The binder covers a patch where a β-strand edge, a nearby loop and one face of a helix come together on the target, the bacterial endoribonuclease YbeY. The binder is a nanobody, a single antibody domain that grips mainly through its three CDR loops. Structures and binding outcomes alike are computed here, not measured, and any of them may be mistaken.

Target, YbeY: MPLKPLALSLQWGRFDAAAAQRSALPRHLIRRWIRHALTTDAEITVRIVGADEGRQLNRTYRNKDYATNVLTFVYSQAPLVTADLLLCAPVIEREAQQQGKHLQAHYAHMLVHGTLHAQGWDHEGSADADAMQARETQIMQALGFADPYARQPG

Binder, starting design: QVQLVESGGGLVQAGGSLRLSCAASGFTIDVWRMEWYRQAPGKEREGLALISADGHGTRYADSVKGRFTISRDNAKNTVYLQMNSLKPEDTAVYYCNVFRRLSIGLAESYWGQGTQVTVSA

The two are predicted to dock like this:
């Protein structure tokens, strides 16, 4: 099946490691990763931020005073998915280091995860979480990455 | 104050056509994405069609693709839905919606009051 069209707006916030992360995450890869998770046409804004902006947005929109790896804002789902994905670079980098994952692989997983969520996938409850994780793994392996939910050695 | 007023609904036989209009006031539609939705009794509101601010980006739900056409006339501050080959399952209240994202995580959206379309067998 052909991949669905994606209009991608990619935004980078200002933070110390932004330049290094930008060079590791070229737009064409981010676009490819999102498109493999789509089953409908989409317009998606991805904003990659530092810890301060990530904490501020999580406080503002989720009433939580910490930065989280990905926030998803869904505005429409059919006939066009319209969503914003906010990714917190230092959280994702720390998680990748702690889990022994390549940085690109962990970002791809976060983008696939957020894109499924924008399309109405639910990870509330154990059965829904299992189904969503299975789909994430299928997409990640099709992209050439390892199973993101496999236990790491060590 | 933003106001959207749908018109053009009514009773039509299956196979027939209707043209809905959505007249906007209190703002100009030129920078807004315009959308049509419908809601049948006991069902959730269904998105049908959208048209980008510049008029070149259109999308349709599979249930209406090939039968319905969205268009806009910014000079008249009006959006249209041409509905052809109508079926009884198209019976619903039809709503116009405007949408604009302001910033990451924040969007603006307004709804009209709706117009009834009834398609008889």
């Amino acid at each position: 099946m052909p991949l669905k069209p994606l209009a991608l707006s990619l935004q980078w916030g200002r933070f110390d490691a932004a330049a290094a992360q930008r060079s590791a995450l070229p737009r064409h890869l981010i676009r490819r990763w999102i498109r493999h998770a789509l089953t409908t046409d989409a317009e998606i804004t991805v904003r990659i931020v530092g810890a301060d902006e990530g904490r501020q947005l999580n406080r503002t929109y989720r009433n939580k005073d910490y930065a989280t790896n990905v926030l998803t804002f869904v505005y429409s789902q059919a006939p066009l998915v319209t969503a914003d994905l906010l990714l917190c670079a230092p959280v994702i980098e720390r998680e990748a280091q702690q889990q022994g994952k390549h940085l690109q692989a962990h970002y791809a997983h976060m983008l696939v995860h957020g894109t499924l969520h924008a399309q109405g996938w639910d990870h509330e409850g154990s059965a829904d979480a299992d189904a969503m994780q299975a789909r994430e793994t299928q997409i990640m392996q099709a992209l050439g990455f390892a199973d993101p939910y496999a236990r790491q050695p060590g | 104050q933003v106001q959207l007023v749908e018109s053009g609904g009514g009773l039509v036989q299956a196979g027939g056509s209707l043209r809905l209009s959505c007249a906007a006031s209190g703002f100009t539609i030129d920078v807004w994405r315009m959308e049509w939705y419908r809601q049948a009794p006991g069902k959730e509101r269904e998105g049908l069609a959208l048209i980008s601010a510049d008029g070149h980006g259109t999308r349709y739900a599979d249930s209406v693709k090939g039968r319905f056409t969205i268009s806009r006339d910014n000079a008249k501050n009006t959006v249209y839905l041409q509905m052809n080959s109508l079926k009884p399952e198209d019976t619903a209240v039809y709503y116009c919606n405007v949408f604009r994202r302001l910033s990451i995580g924040l969007a603006e959206s307004y709804w009209g009051q709706g117009t009834q379309v009834t398609v008889s067998a």

Residues are numbered sequentially along each chain as shown, not by an antibody scheme.

The target's patch is mixed in character. Asp41, Glu43 and Asp84 are acidic; Tyr75, Pro79 and Leu80 offer greasy surface; Thr45 and Thr82 are small and polar; Arg47 is basic. In the starting design, binder Arg33 (CDR1) forms a salt bridge with target Glu43 and a hydrogen bond to Thr82. Binder Arg59 (CDR2) pairs with Asp41, beside Leu50, which rests on Leu80. CDR3 supplies the rest, from Phe99 to Ala107. This design is the first incumbent; a mutant replaces it only if it is predicted to bind better.

## Mutant 1: positions 47 and 103

Consider p.Gly47Phe with p.Ser103Lys. Binder Gly47, in the framework, only grazes target Ala78 and Pro79; Ser103, in CDR3, lightly meets Tyr75 and Asp84. Does the pair raise, lower, or preserve predicted binding to the target?

Result: Predicted to lower it. The incumbent stays. Phe47 now packs against Pro79, and binder Arg59 gains a hydrogen bond to that residue's backbone, but Lys103 makes only light contact. Meanwhile Arg33 loses its hydrogen bond to Thr82 and Leu50 loses Leu80. Perhaps the new contacts don't repay those losses.

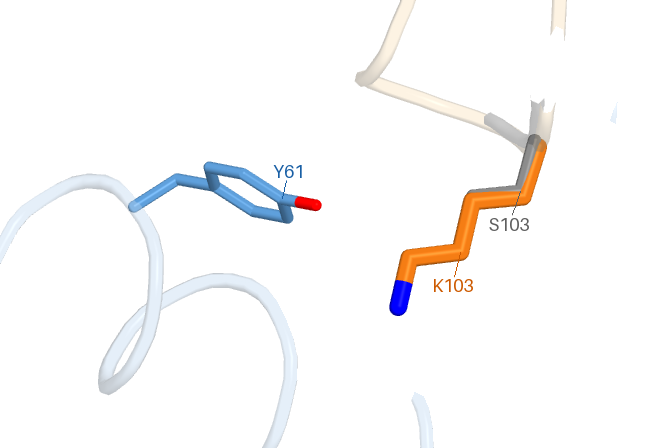
Close-up of p.Ser103Lys, with the old side chain gray, the new one orange and the target's Tyr61 blue. Only one of the repeated predictions is pictured each time, with dashes for its possible hydrogen bonds; some don't hold up in repeat predictions, and the text doesn't count them.

## Mutant 2: positions 47 and 105

If we introduce p.Gly47Leu and p.Gly105Arg, should we expect the binder to improve? Gly47 brushes target Ala78 and Pro79, while Gly105 in CDR3 uses its backbone to hydrogen-bond with Tyr75 and Asp84.

Result: No, a large decline is predicted. The incumbent stays. The model cannot place this mutant reliably, so there are no new contacts to read. One plausible reason is size: arginine is long and charged, where glycine has no side chain at all.

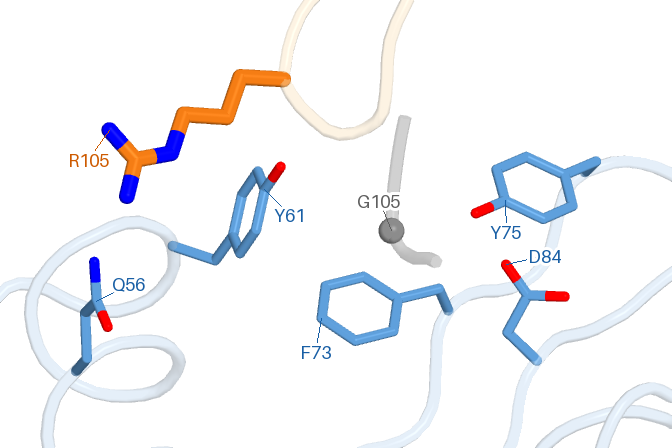
Close-up of p.Gly105Arg, laid onto the earlier design's pose, with target residues Gln56, Tyr61, Phe73, Tyr75 and Asp84.

## Mutant 3: positions 99 and 106

Does combining p.Phe99Tyr with p.Leu106Phe cost us anything in predicted binding? Phe99 packs on target Tyr75 and Thr82, and Leu106 hydrogen-bonds to Tyr75 through its backbone. Both sit in CDR3.

Result: Yes, much of the binding is predicted to be lost. The incumbent stays. No dependable placement emerges. Tyrosine adds a polar hydroxyl to a ring that was purely nonpolar, which may suit this packed spot poorly, but the change at 106 could be equally to blame.

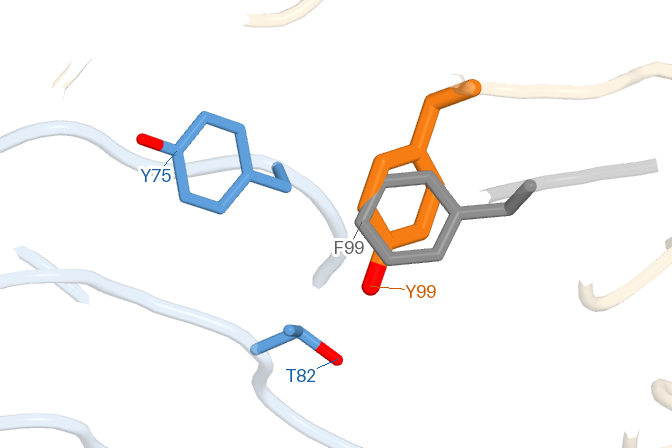
Close-up of p.Phe99Tyr, with target residues Tyr75 and Thr82.

## Mutant 4: positions 47 and 101

Does p.Gly47Tyr together with p.Arg101Val leave predicted binding intact? Gly47 touches Ala78 and Pro79 only lightly. Arg101, in CDR3, packs on target Thr45 and Asp84 and forms a salt bridge with Asp84.

Result: No, it is predicted to impair binding severely. The incumbent stays. The mutant's position is too uncertain to give contacts. Valine carries no charge, so it cannot form a salt bridge with Asp84; that is a likely contributor, though Tyr47 may contribute too.

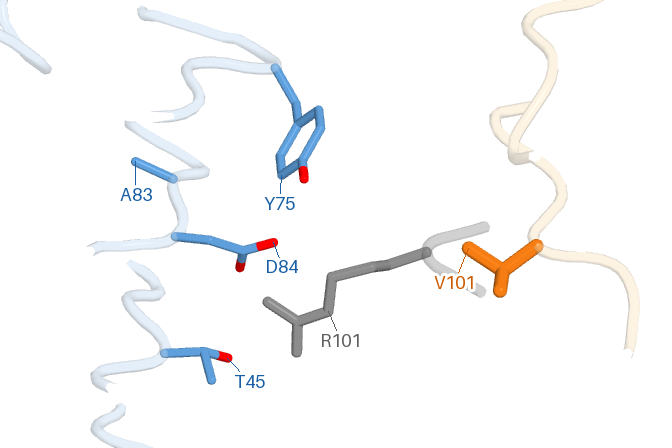
Close-up of p.Arg101Val, laid onto the earlier design's pose, with target residues Thr45, Tyr75, Ala83 and Asp84.

## Mutant 5: positions 101 and 104

Does p.Arg101Lys with p.Ile104Leu compromise predicted binding relative to the incumbent? Arg101 has the contacts just described, and Ile104, also in CDR3, packs on target Arg47 and Asp84.

Result: No, it is predicted to match the incumbent, more or less, and the incumbent stays. Lys101 keeps the salt bridge with Asp84 and hydrogen-bonds to Thr45. Leu104 reaches Thr45 and Leu86 as well as Arg47 and Asp84, and Arg33 gains a hydrogen bond to Ser76. Both changes conserve character, positive for positive and greasy for greasy, which fits a level result.

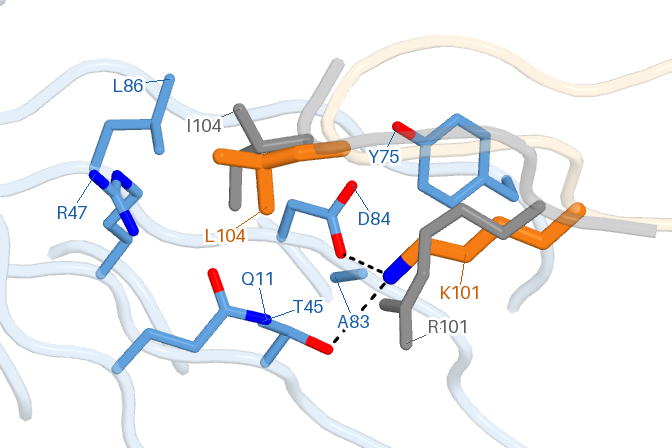
Close-up of p.Ile104Leu and p.Arg101Lys, with target residues Gln11, Thr45, Arg47, Tyr75, Ala83, Asp84 and Leu86.

## Mutant 6: positions 47 and 106

Consider p.Gly47Met with p.Leu106Tyr. Gly47 lies lightly against Ala78 and Pro79, and Leu106 offers its backbone to target Tyr75. Does the pair raise, lower, or preserve predicted binding?

Result: Predicted to lower it by a wide margin. The incumbent stays. Again the model settles on no trustworthy arrangement. Tyr106, like the earlier Phe106, puts a bulky ring where a leucine was, and that size may be hard to accommodate; Met47 remains a possible cause.

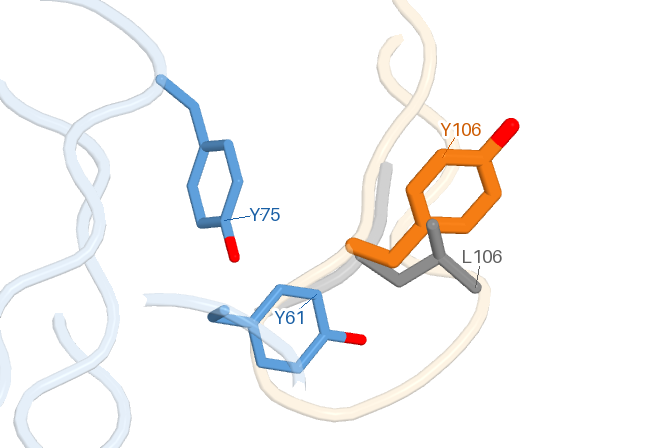
Close-up of p.Leu106Tyr, with target residues Tyr61 and Tyr75.

## Mutant 7: positions 47 and 103

If we introduce p.Gly47Ser and p.Ser103Asp, should we expect the binder to improve? Gly47 has its slight contact with Ala78 and Pro79, and Ser103 has its slight contact with Tyr75 and Asp84.

Result: No, a steep decline is expected. The incumbent stays. With no reliable pose, the contacts cannot explain the drop. Asp103 would bring negative charge near the target's acidic Asp84, but charge cannot be the whole story, since the positive Lys103 mutant is also predicted to be worse.

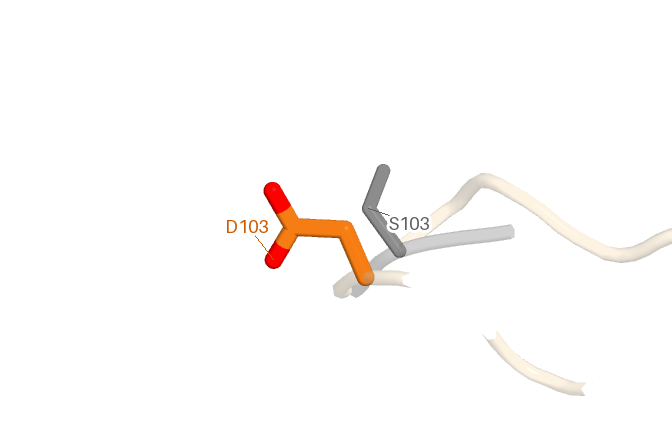
Close-up of p.Ser103Asp, with no target residue close enough to be drawn.

## Mutant 8: positions 101 and 108

Does p.Arg101Lys with p.Glu108Ile cost us anything in predicted binding? Arg101 packs on Thr45 and Asp84 and pairs with Asp84. Glu108, near the end of CDR3, has no steady contact with the target.

Result: No, binding is predicted to gain. This mutant becomes the incumbent, carrying Lys101 and Ile108 forward. Lys101 keeps its salt bridge with Asp84, packs there and on Tyr75, and hydrogen-bonds to Thr45. Ile108 still has no steady target contact, so the contacts don't show what, if anything, it adds.

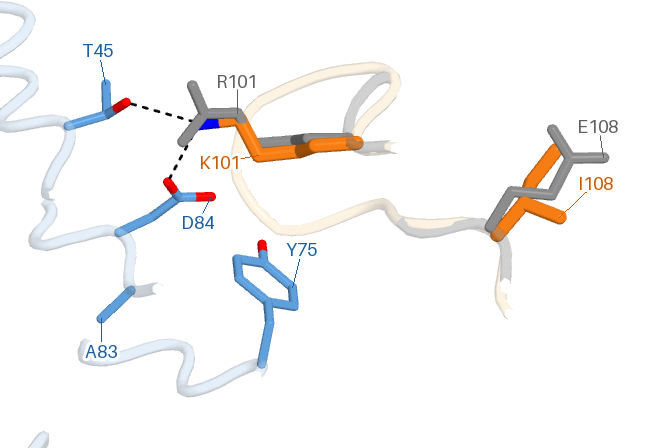
Close-up of p.Arg101Lys and p.Glu108Ile, with target residues Thr45, Tyr75, Ala83 and Asp84.

## Mutant 9: positions 99 and 105

Does p.Phe99Leu with p.Gly105Arg leave predicted binding intact? Phe99 packs on Tyr75 and Thr82; Gly105 holds Tyr75 and Asp84 through backbone hydrogen bonds.

Result: No, it is predicted to impair binding badly. The incumbent stays. The placement is unreliable once more. Leucine lacks the aromatic ring of Phe99, and Arg105 brings back the bulk and charge seen in an earlier poor mutant. Either could be responsible.

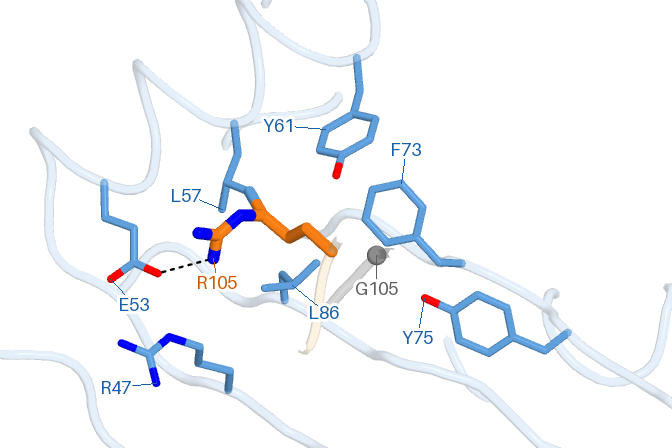
Close-up of p.Gly105Arg, with target residues Arg47, Glu53, Leu57, Tyr61, Phe73, Tyr75 and Leu86.

## Mutant 10: positions 99 and 106

Does p.Phe99Met with p.Leu106Thr compromise predicted binding relative to the incumbent? Phe99 packs on Tyr75 and Thr82. In the current incumbent, Leu106 makes only glancing contact with target Tyr61 and Tyr75.

Result: Yes, it is predicted to compromise it heavily. The incumbent stays. Met99 keeps Tyr75 but not Thr82. Thr106 gains hydrogen bonds, to Tyr61 and, through its backbone, to Tyr75. Elsewhere Arg33 loses its hydrogen bond to Thr82, and Lys101 no longer packs on Tyr75 or Asp84. The extra polar contacts apparently don't offset the lost packing.

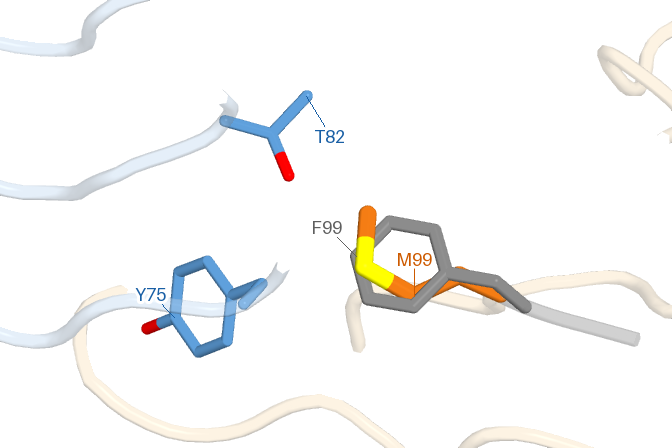
Close-up of p.Phe99Met, with target residues Tyr75 and Thr82.

## Mutant 11: positions 50 and 106

Consider p.Leu50Phe with p.Leu106Met. Leu50, in CDR2, packs on target Leu80, and Leu106 grazes Tyr61 and Tyr75. Does the pair raise, lower, or preserve predicted binding?

Result: Predicted to raise it. This is the new incumbent, with Phe50 and Met106 carried forward. Phe50 covers Ser76, Pro79 and Leu80, and Arg59 now packs on Leu80 too. Met106 hydrogen-bonds to Tyr75 through its backbone. The larger nonpolar surface of Phe50 probably helps, though the two changes are not separated.

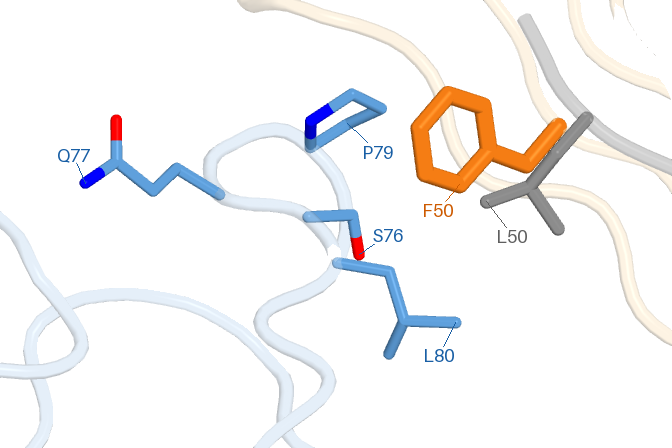
Close-up of p.Leu50Phe, with target residues Ser76, Gln77, Pro79 and Leu80.

## Mutant 12: positions 104 and 105

If we introduce p.Ile104Phe and p.Gly105Thr, should we expect the binder to improve? Ile104 packs on Arg47 and Asp84, and Gly105 makes backbone hydrogen bonds to Tyr75 and Asp84.

Result: Yes, improvement is predicted. Phe104 and Thr105 join the incumbent. Phe104 packs on Thr45, Arg47, Asp84, Leu85 and Leu86. Thr105 hydrogen-bonds to Tyr61, packs on Tyr61 and Phe73, and keeps its backbone bond to Asp84. Some contacts go: Lys101 loses its hydrogen bond to Thr45 and its packing on Asp84, and Met106 its bond to Tyr75. The broader packing likely outweighs them.

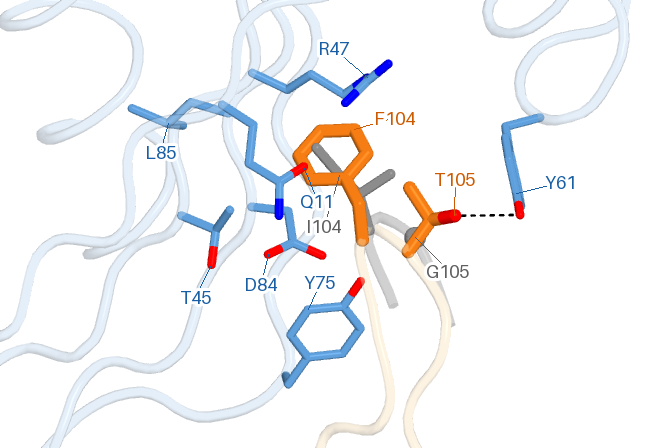
Close-up of p.Ile104Phe and p.Gly105Thr, with target residues Gln11, Thr45, Arg47, Tyr61, Tyr75, Asp84 and Leu85.

## Mutant 13: positions 47 and 107

Does p.Gly47Asn with p.Ala107Val cost us anything in predicted binding? Gly47 skims Ala78 and Pro79, and Ala107, late in CDR3, packs on target Tyr75.

Result: Yes, a large loss is predicted. The incumbent stays. No contacts can be read with confidence. Valine is bulkier than alanine and may crowd Tyr75, but Asn47 could also be at fault.

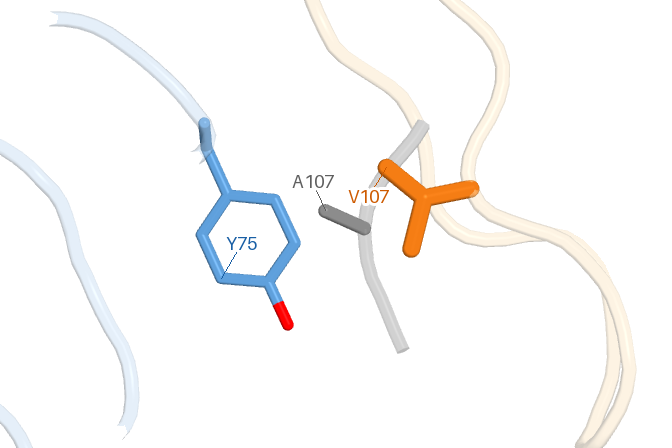
Close-up of p.Ala107Val, laid onto the earlier design's pose, with target residue Tyr75.

## Mutant 14: positions 50 and 104

Does p.Phe50Ile with p.Phe104His leave predicted binding intact? Phe50 covers Ser76, Pro79 and Leu80; Phe104 packs across Thr45, Arg47, Asp84, Leu85 and Leu86.

Result: No, binding is predicted to be greatly impaired. The incumbent stays, and the model loses a dependable pose. Histidine is more polar than phenylalanine and so probably a poorer partner for Leu85 and Leu86, while Ile50 gives up an aromatic ring. Their shares cannot be told apart.

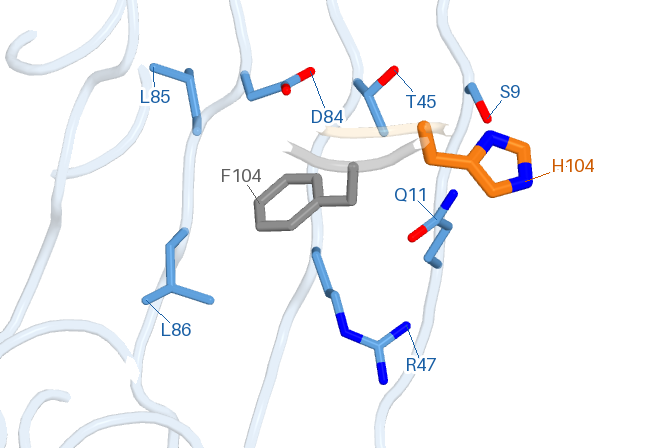
Close-up of p.Phe104His, laid onto the earlier design's pose, with target residues Ser9, Gln11, Thr45, Arg47, Asp84, Leu85 and Leu86.

## Mutant 15: positions 48 and 107

Does p.Leu48Phe with p.Ala107Gly compromise predicted binding relative to the incumbent? Leu48, in the framework, barely meets target Pro79, and Ala107 packs on Tyr75.

Result: Yes, by a large predicted margin. The incumbent stays. Phe48 does no more at Pro79 than leucine did, and Gly107 only skims Tyr75. Lys101 regains Thr45 and Asp84 but leaves Tyr75; Phe50 loses Ser76, and Arg59 loses Leu80. Removing alanine's small side chain plausibly weakens the packing on Tyr75.

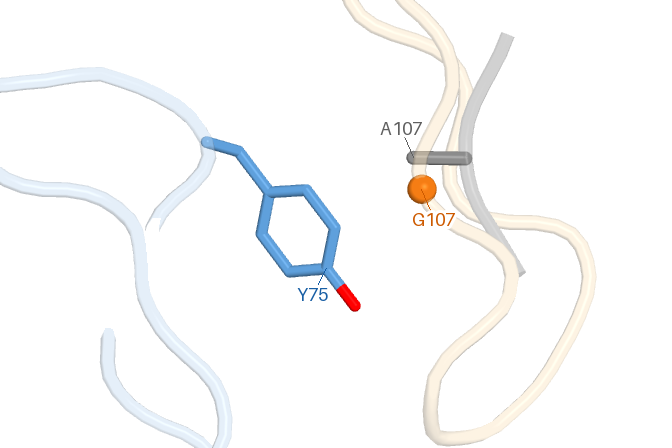
Close-up of p.Ala107Gly, with target residue Tyr75.

## Mutant 16: positions 47 and 107

Consider p.Gly47Phe with p.Ala107Leu. Gly47 has its faint contact with Ala78 and Pro79, and Ala107 packs on Tyr75. Does the pair raise, lower, or preserve predicted binding?

Result: Predicted to lower it sharply. The incumbent stays. The pose is not reliable enough to interpret. Leucine, like valine before it, is larger than alanine and may not fit beside Tyr75, though Phe47 also featured in an earlier, milder decline.

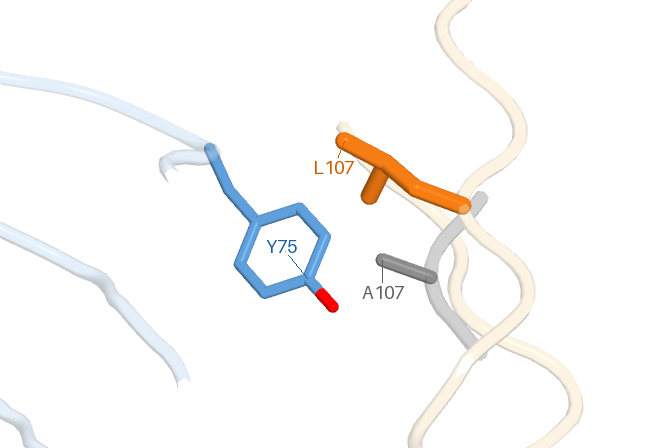
Close-up of p.Ala107Leu, laid onto the earlier design's pose, with target residue Tyr75.

## What this target wants from a binder

The last incumbent is the best design overall, predicted to bind far better than the start. It carries p.Leu50Phe, p.Arg101Lys, p.Ile104Phe, p.Gly105Thr, p.Leu106Met and p.Glu108Ile.

Final design: QVQLVESGGGLVQAGGSLRLSCAASGFTIDVWRMEWYRQAPGKEREGLAFISADGHGTRYADSVKGRFTISRDNAKNTVYLQMNSLKPEDTAVYYCNVFRKLSFTMAISYWGQGTQVTVSA

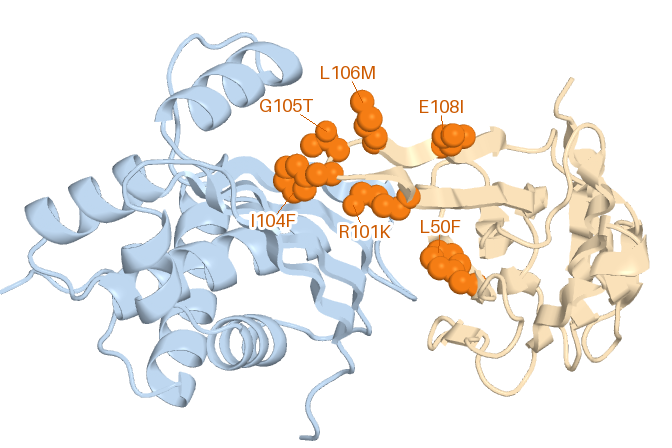
The whole final complex, with the target pale blue, the binder pale orange and the side chains that differ from the start as orange spheres.

The predictions favor positive charge against the target's acids: binder Arg33 facing Glu43, Arg59 facing Asp41, and a basic residue at 101 facing Asp84. The first two were never changed, so their value is inferred from contacts alone. At 101, lysine appears in a level mutant and a better one, while uncharged valine appears in a far worse one.

They also favor broad, nonpolar side chains on the greasy parts. Phenylalanine at 50 suits Pro79 and Leu80, and at 104 it suits the strand residues around Leu85 and Leu86; leucine at 104 roughly holds level, and histidine accompanies a collapse. Phe99 is best kept, since tyrosine, leucine and methionine all come with large declines.

Size matters along the end of CDR3. Threonine at 105 looks favorable near Tyr61 and Phe73, whereas arginine there fails twice. Ala107 seems closely matched to Tyr75, as glycine, valine and leucine all coincide with large losses. At 106, methionine is tolerated, but phenylalanine, tyrosine and threonine are not promising.

Finally, Gly47 is best left alone: all six replacements tried there accompany declines. Position 103 gives no clear lesson, and the benefit of Ile108 is unexplained. Because every mutant combines two changes, these are leanings, not verdicts on single residues.